The starting design was a 68-residue minibinder that laid two helices against the strands and loops of its target, a peptidase S24/S26A/S26B/S26C domain-containing protein from Halomonadaceae. All structures and binding changes described here were computed, and none was checked by experiment.

Target sequence: MRVNYLGPAMLGIKHPALEGYDLSGFPPSCYVVEVSEEAGVNGPLMEGDLLVVDEQKPAGHADLVVVDLEGEQRLFKSHRIGGRLRLMPTVGPKESLWARRSDLRGVVVSQARRYGW

Starting binder sequence: GLLDVVTEQELREFLYYMRRLAELARRGIRAGATEEDLRWYRRMGEEIFDAFMAMARRKLREARAAAQ

In silico complex, binder last:
Amino acid sequence: MRVNYLGPAMLGIKHPALEGYDLSGFPPSCYVVEVSEEAGVNGPLMEGDLLVVDEQKPAGHADLVVVDLEGEQRLFKSHRIGGRLRLMPTVGPKESLWARRSDLRGVVVSQARRYGW
Amino acid sequence: GLLDVVTEQELREFLYYMRRLAELARRGIRAGATEEDLRWYRRMGEEIFDAFMAMARRKLREARAAAQ
């Protein structure tokens, strides 16, 4: 599932899904991404969802993480297995992989969606 | 045995992965998963089970060595 970078959370983002949300309280390590249209087929995440990601939060068990793979920012669920992290795809039939620290771009700490379109 | 060296938390984390994998597979099947897709779900499960068992066996070996 791809995401698109929108900018630092603390600077504020004008987006319908953020109406009524106060982003000023997030630390400078936080940024916002938007779930891409390719994500709309399965699960609780949908196209247009906004995610606040903390780039300095270490990934742990059962986190939703942003990972840079081949120049694309993608979402995975992280799972601790034997002291290592396994990244499971959030949608569709794709192989899981072992996390590489150099590829991790942070942990999702907040989600926003505008209902009633 | 192996159960003595694996913590409750380690077991819960492994079972959580397997439950999430089953959910991902069920959603994929409803969406018309191909034979290749089904092989991916199987490989994901097998690889994690093997990694969990390898960790458990390593911890058992370490525990036995420390007791000497």

On the binder's first helix, Glu13, Tyr16, Tyr17, Arg20 and Leu24 covered a patch that included target His61, His79, Arg80 and Met88. The second helix ran from the target loop around Pro93, past Ile81 and Trp98, to Gly82, with binder Glu47 forming a salt bridge to target Arg86.

The first candidate was Tyr16→Ser/Glu47→Gln. The tyrosine had rested against target His61, Ala62 and His79, while the glutamate paired with Arg86. Computed binding went down, and the binder could not be placed reliably. Losing either the ring or the charge could have been responsible.

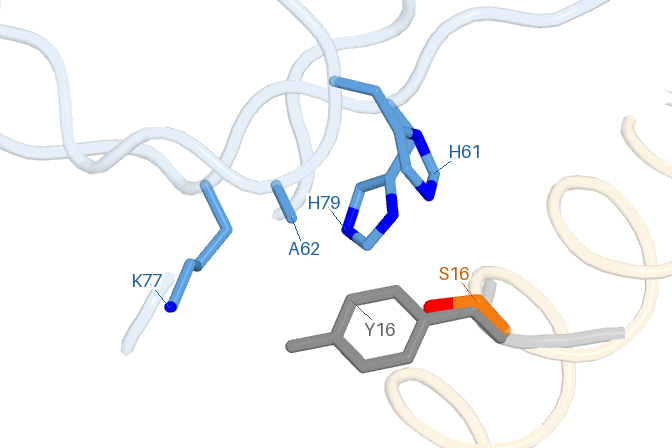
Tyr16→Ser laid onto the earlier pose, with the old side chain gray, the new one orange, and target His61, Ala62, Lys77 and His79 blue. Each close-up shows one of several predicted models, with close polar atoms joined by dashes; the discussion ignores those that don't recur across predictions.

Tyr41→Leu replaced a ring on the second helix that leaned on target Pro93. It was predicted to weaken binding, and no dependable arrangement emerged. Aromatic faces often stack well on proline, which leucine may have been unable to imitate.

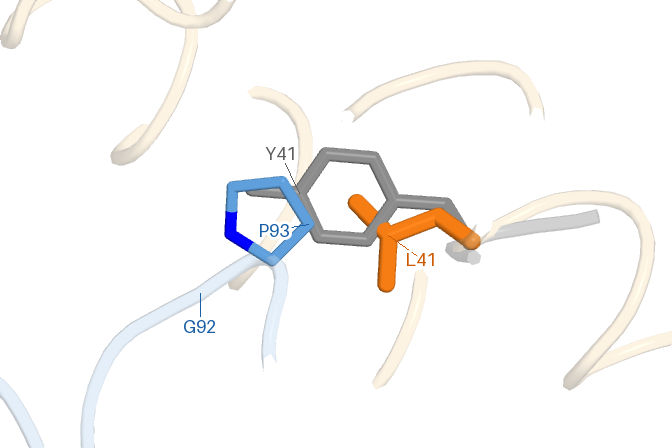
Tyr41→Leu beside target Gly92 and Pro93.

Tyr41→Trp/Met55→Leu changed that same ring along with a methionine lying against target Gly82. The pair came out behind in the prediction. Its placement was uncertain, and the effects of the two swaps could not be separated.

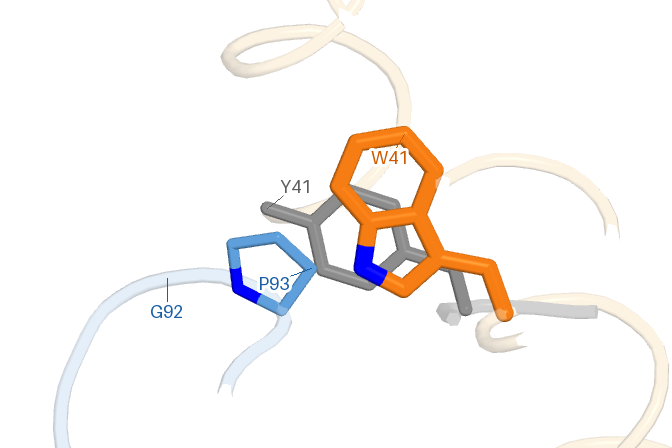
Tyr41→Trp beside target Gly92 and Pro93.

Glu47→Asp shortened the acid that paired with target Arg86. This was expected to hurt, and the modelled complex was poorly defined. Since the charge was retained, the reach of glutamate probably mattered.

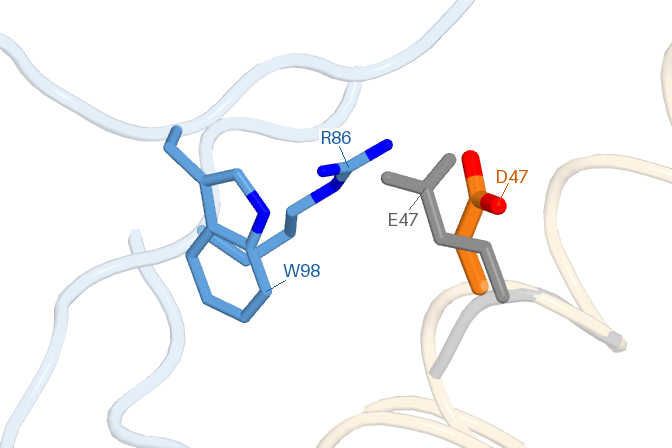
Glu47→Asp on the earlier pose, with target Arg86 and Trp98.

In Arg27→His/Met44→Tyr, the arginine had only grazed target Asn42, Gly43 and Pro44, while the methionine sat against Pro89. Computed binding fell, leaving no trustworthy structure. A rigid tyrosine may have fitted the loop less readily than methionine, though it was not tested alone.

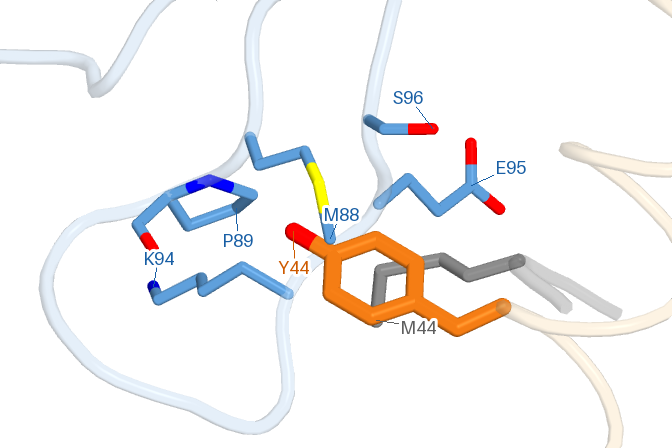
Met44→Tyr among target Met88, Pro89, Lys94, Glu95 and Ser96.

Arg58→Gln removed a charge from a second-helix residue that just brushed target Gly82. The candidate fell behind in the prediction and had no clear placement. So faint a contact did not explain the loss.

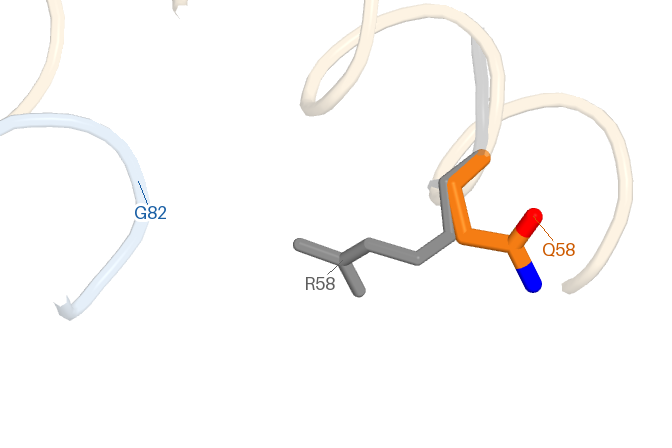
Arg58→Gln on the earlier pose, near target Gly82.

Asp37→Lys/Glu47→Gln reversed a charge beside target Pro93 and neutralized the partner of target Arg86. Binding was predicted to weaken, with the geometry unresolved. This fitted a need for glutamate at position 47, although the lysine may also have contributed.

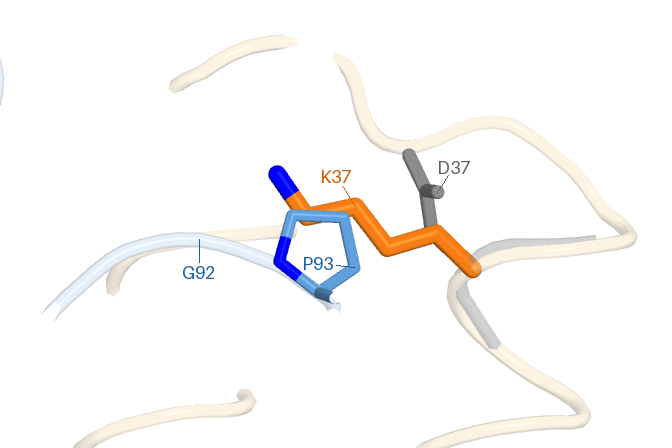
Asp37→Lys on the earlier pose, with target Gly92 and Pro93.

Tyr16→Asp put a small acid where the ring had met target His61, Ala62 and His79. Computed binding went up relative to the starting design, making this the best design so far. Asp16 stayed against target His61 and formed a hydrogen bond to it, suggesting that a carboxylate suited this histidine better than broad aromatic contact.

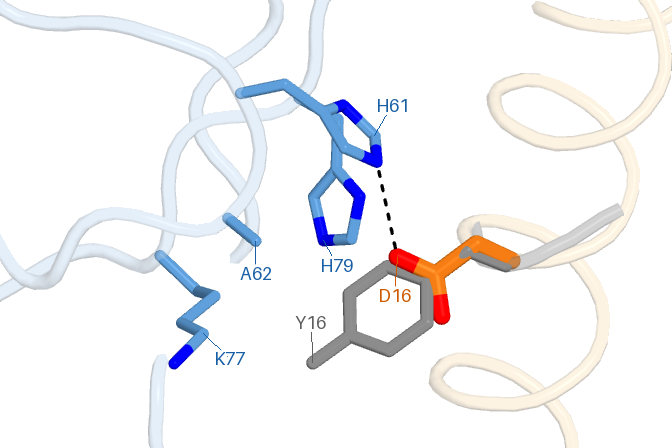
Tyr16→Asp with target His61, Ala62, Lys77 and His79.

With Asp16 carried forward, Glu47→His replaced the acid bridging to target Arg86. Predicted binding dropped steeply, and no reliable complex was obtained. Like glutamine, histidine offers no negative charge to the arginine, a likely cause.

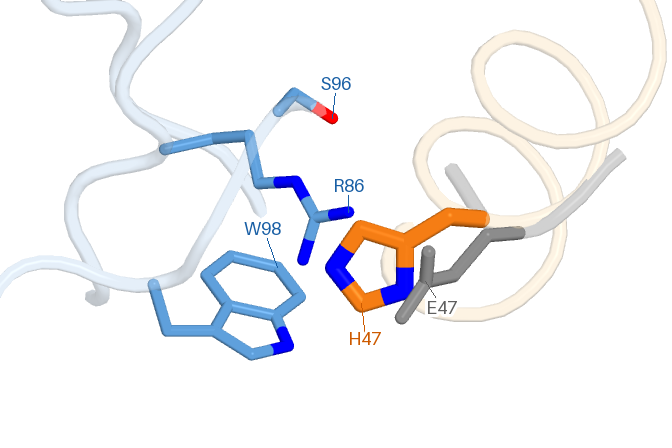
Glu47→His on the earlier pose, with target Arg86, Ser96 and Trp98.

Glu13→Ala trimmed a side chain that touched target His61 and formed a salt bridge with Arg80. It came out far behind in the prediction, without a convincing placement. A methyl group presumably supplied neither the reach nor the charge this site favored.

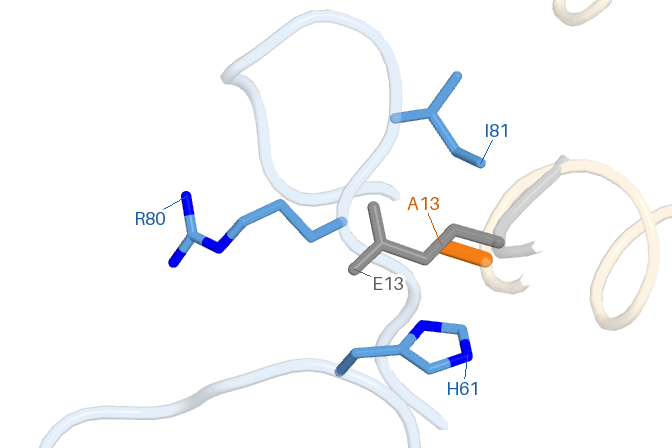
Glu13→Ala with target His61, Arg80 and Ile81.

Ile48→Met altered a second-helix residue nestled against target Ile81, Arg86 and Trp98. The swap was expected to hurt. Methionine kept only the Ile81 contact; elsewhere, binder Tyr17 lost target Arg86 and binder Met44 gained target Met88. Branched isoleucine seemed to fill this space better than a flexible, unbranched chain.

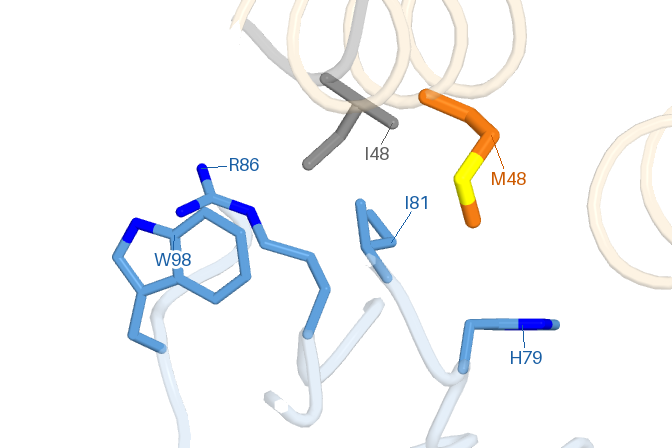
Ile48→Met among target His79, Ile81, Arg86 and Trp98.

Met55→Phe changed the side chain lying over target Gly82. It was predicted to strengthen binding and was kept alongside Asp16. Phenylalanine maintained the contact, and binder Tyr17 now reached target Ile81. Glycine leaves its backbone exposed, which may have offered a good seat for a flat ring.

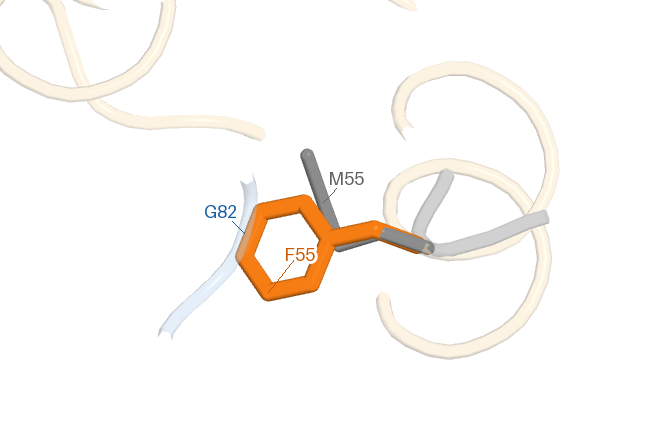
Met55→Phe beside target Gly82.

Tyr41→Leu was then tried on this background, where the tyrosine lay against target Gly92 and Pro93 and hydrogen-bonded to the Gly92 backbone. Computed binding declined. Leucine retained only Pro93, and binder Asp16 lost its packing against target His61, although binder Leu21 picked up target Met88. The missing ring and hydroxyl plausibly loosened the fit to the loop.

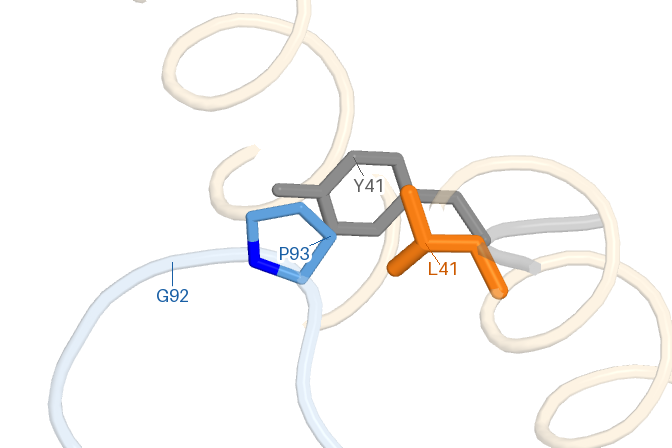
Tyr41→Leu next to target Gly92 and Pro93.

Trp40→Arg exchanged a ring that spanned target Pro93, Lys94 and Glu95. This candidate came out ahead in the prediction and became the best design so far. Arginine still touched Pro93 and Glu95, while binder Arg43 gained a salt bridge to target Glu95 and binder Met44 settled against target Pro89. The benefit may therefore have come partly through neighboring side chains.

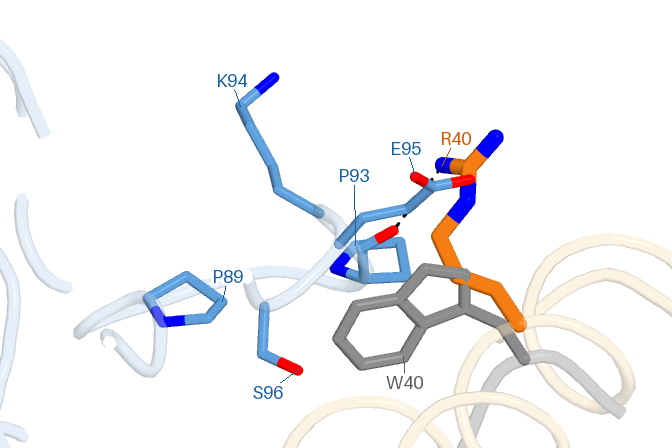
Trp40→Arg with target Pro89, Pro93, Lys94, Glu95 and Ser96.

Glu13→Arg reversed the charge that lay by target His61 and paired with Arg80. Predicted binding weakened. Arginine touched both residues but made no salt bridge, and binder Tyr17 and Phe52 lost contact with target Ile81. Together with the alanine result, this suggested that a long side chain helped here but could not stand in for the acid.

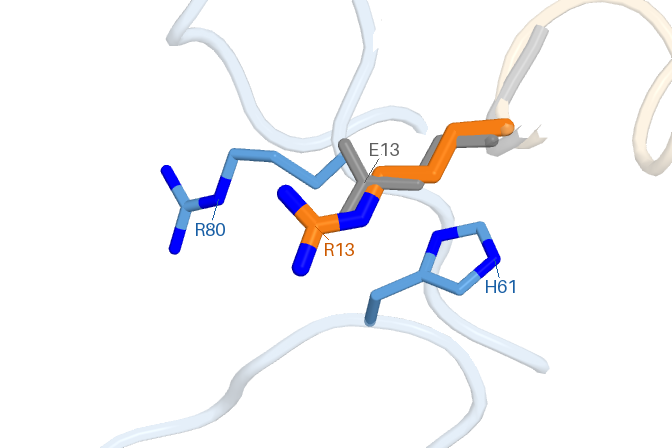
Glu13→Arg with target His61 and Arg80.

Arg27→Lys changed a first-helix residue then skimming target Asn42 and Thr90. Computed binding was essentially unchanged, so arginine stayed. Lysine made no lasting contact, as might be expected at the rim of the interface.

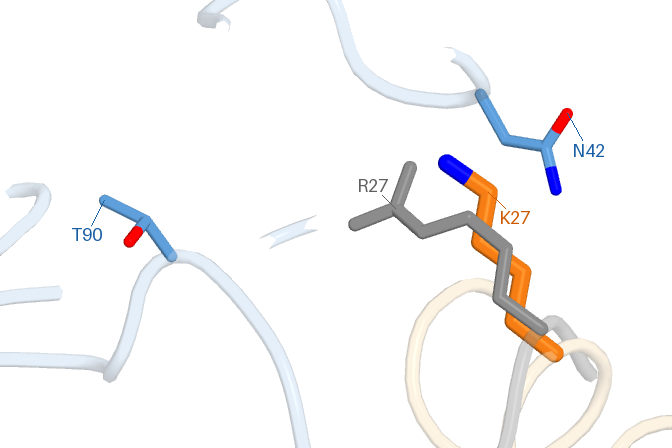
Arg27→Lys near target Asn42 and Thr90.

Tyr41→Ile put a branched aliphatic side chain in place of the ring resting on target Pro93. Computed binding went down. Isoleucine still met the proline, but binder Met44 came away from target Pro89. Binder Arg40 gained a salt bridge to target Glu95, and binder Arg20 no longer sat near the like charge of target Lys77, yet these changes apparently did not compensate. As with leucine, the result suggested that this loop preferred the flat face of tyrosine.

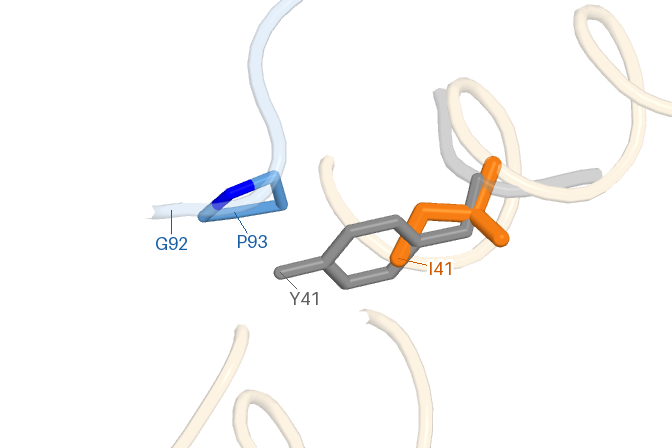
Tyr41→Ile beside target Gly92 and Pro93.

Gln9→Glu/Arg20→Asp added two acids to the first helix. The glutamine had scarcely reached target Arg80, whereas the arginine lay on target His79 and Met88, close to the positive Lys77. The pair was expected to help and was kept. Asp20 preserved the arginine's contacts, formed a salt bridge with target Lys77 and hydrogen-bonded to His79. Binder Glu9 had no stable partner on the target, and binder Tyr17 lost target Arg86. Turning repulsion into attraction at position 20 was the likeliest explanation, but neither swap was tested alone.

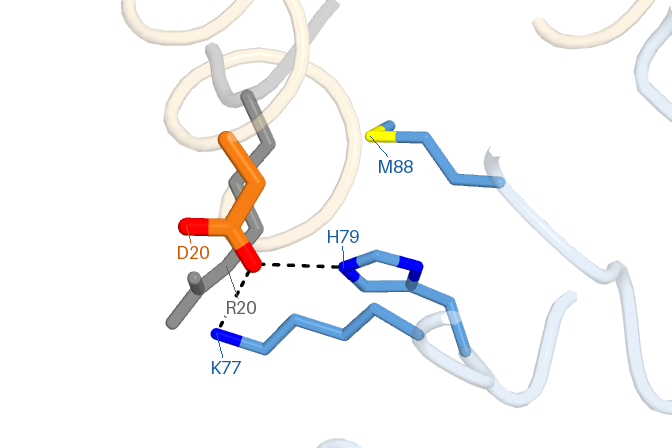
Arg20→Asp with target Lys77, His79 and Met88.

That candidate was the best design overall, carrying Gln9→Glu/Tyr16→Asp/Arg20→Asp/Trp40→Arg/Met55→Phe. It came out far ahead of the starting design in the prediction, and its interface was modelled with confidence.

Final binder sequence: GLLDVVTEEELREFLDYMRDLAELARRGIRAGATEEDLRRYRRMGEEIFDAFMAFARRKLREARAAAQ

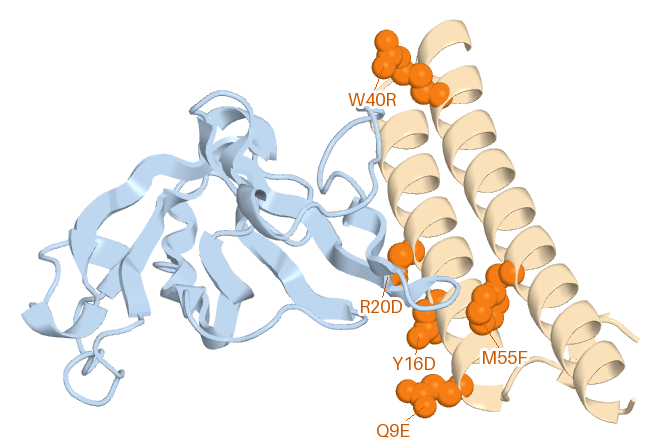
The whole final complex, with the target pale blue, the binder pale orange, and the side chains that differ from the start as orange spheres.

On the binder's first helix, the predictions favored acids facing the target's histidines and basic residues: glutamate at 13 beside target Arg80, aspartate at 16 for His61, and probably aspartate at 20 for Lys77 and His79. Binder Tyr17 and Leu24 supplied packing around target Met88, though neither was varied.

On the second helix, they favored glutamate at 47, with both the charge and the length to pair with target Arg86, and isoleucine at 48 against target Ile81 and Trp98. Flat rings suited two target loops, with tyrosine at 41 over Gly92 and Pro93 and phenylalanine at 55 over Gly82. Arginine was preferred to tryptophan at 40, near target Glu95. The swaps to avoid were those that removed the acid at binder position 13 or 47, where the largest predicted losses occurred, followed by shortening Glu47, making position 41 aliphatic or replacing Ile48 with methionine.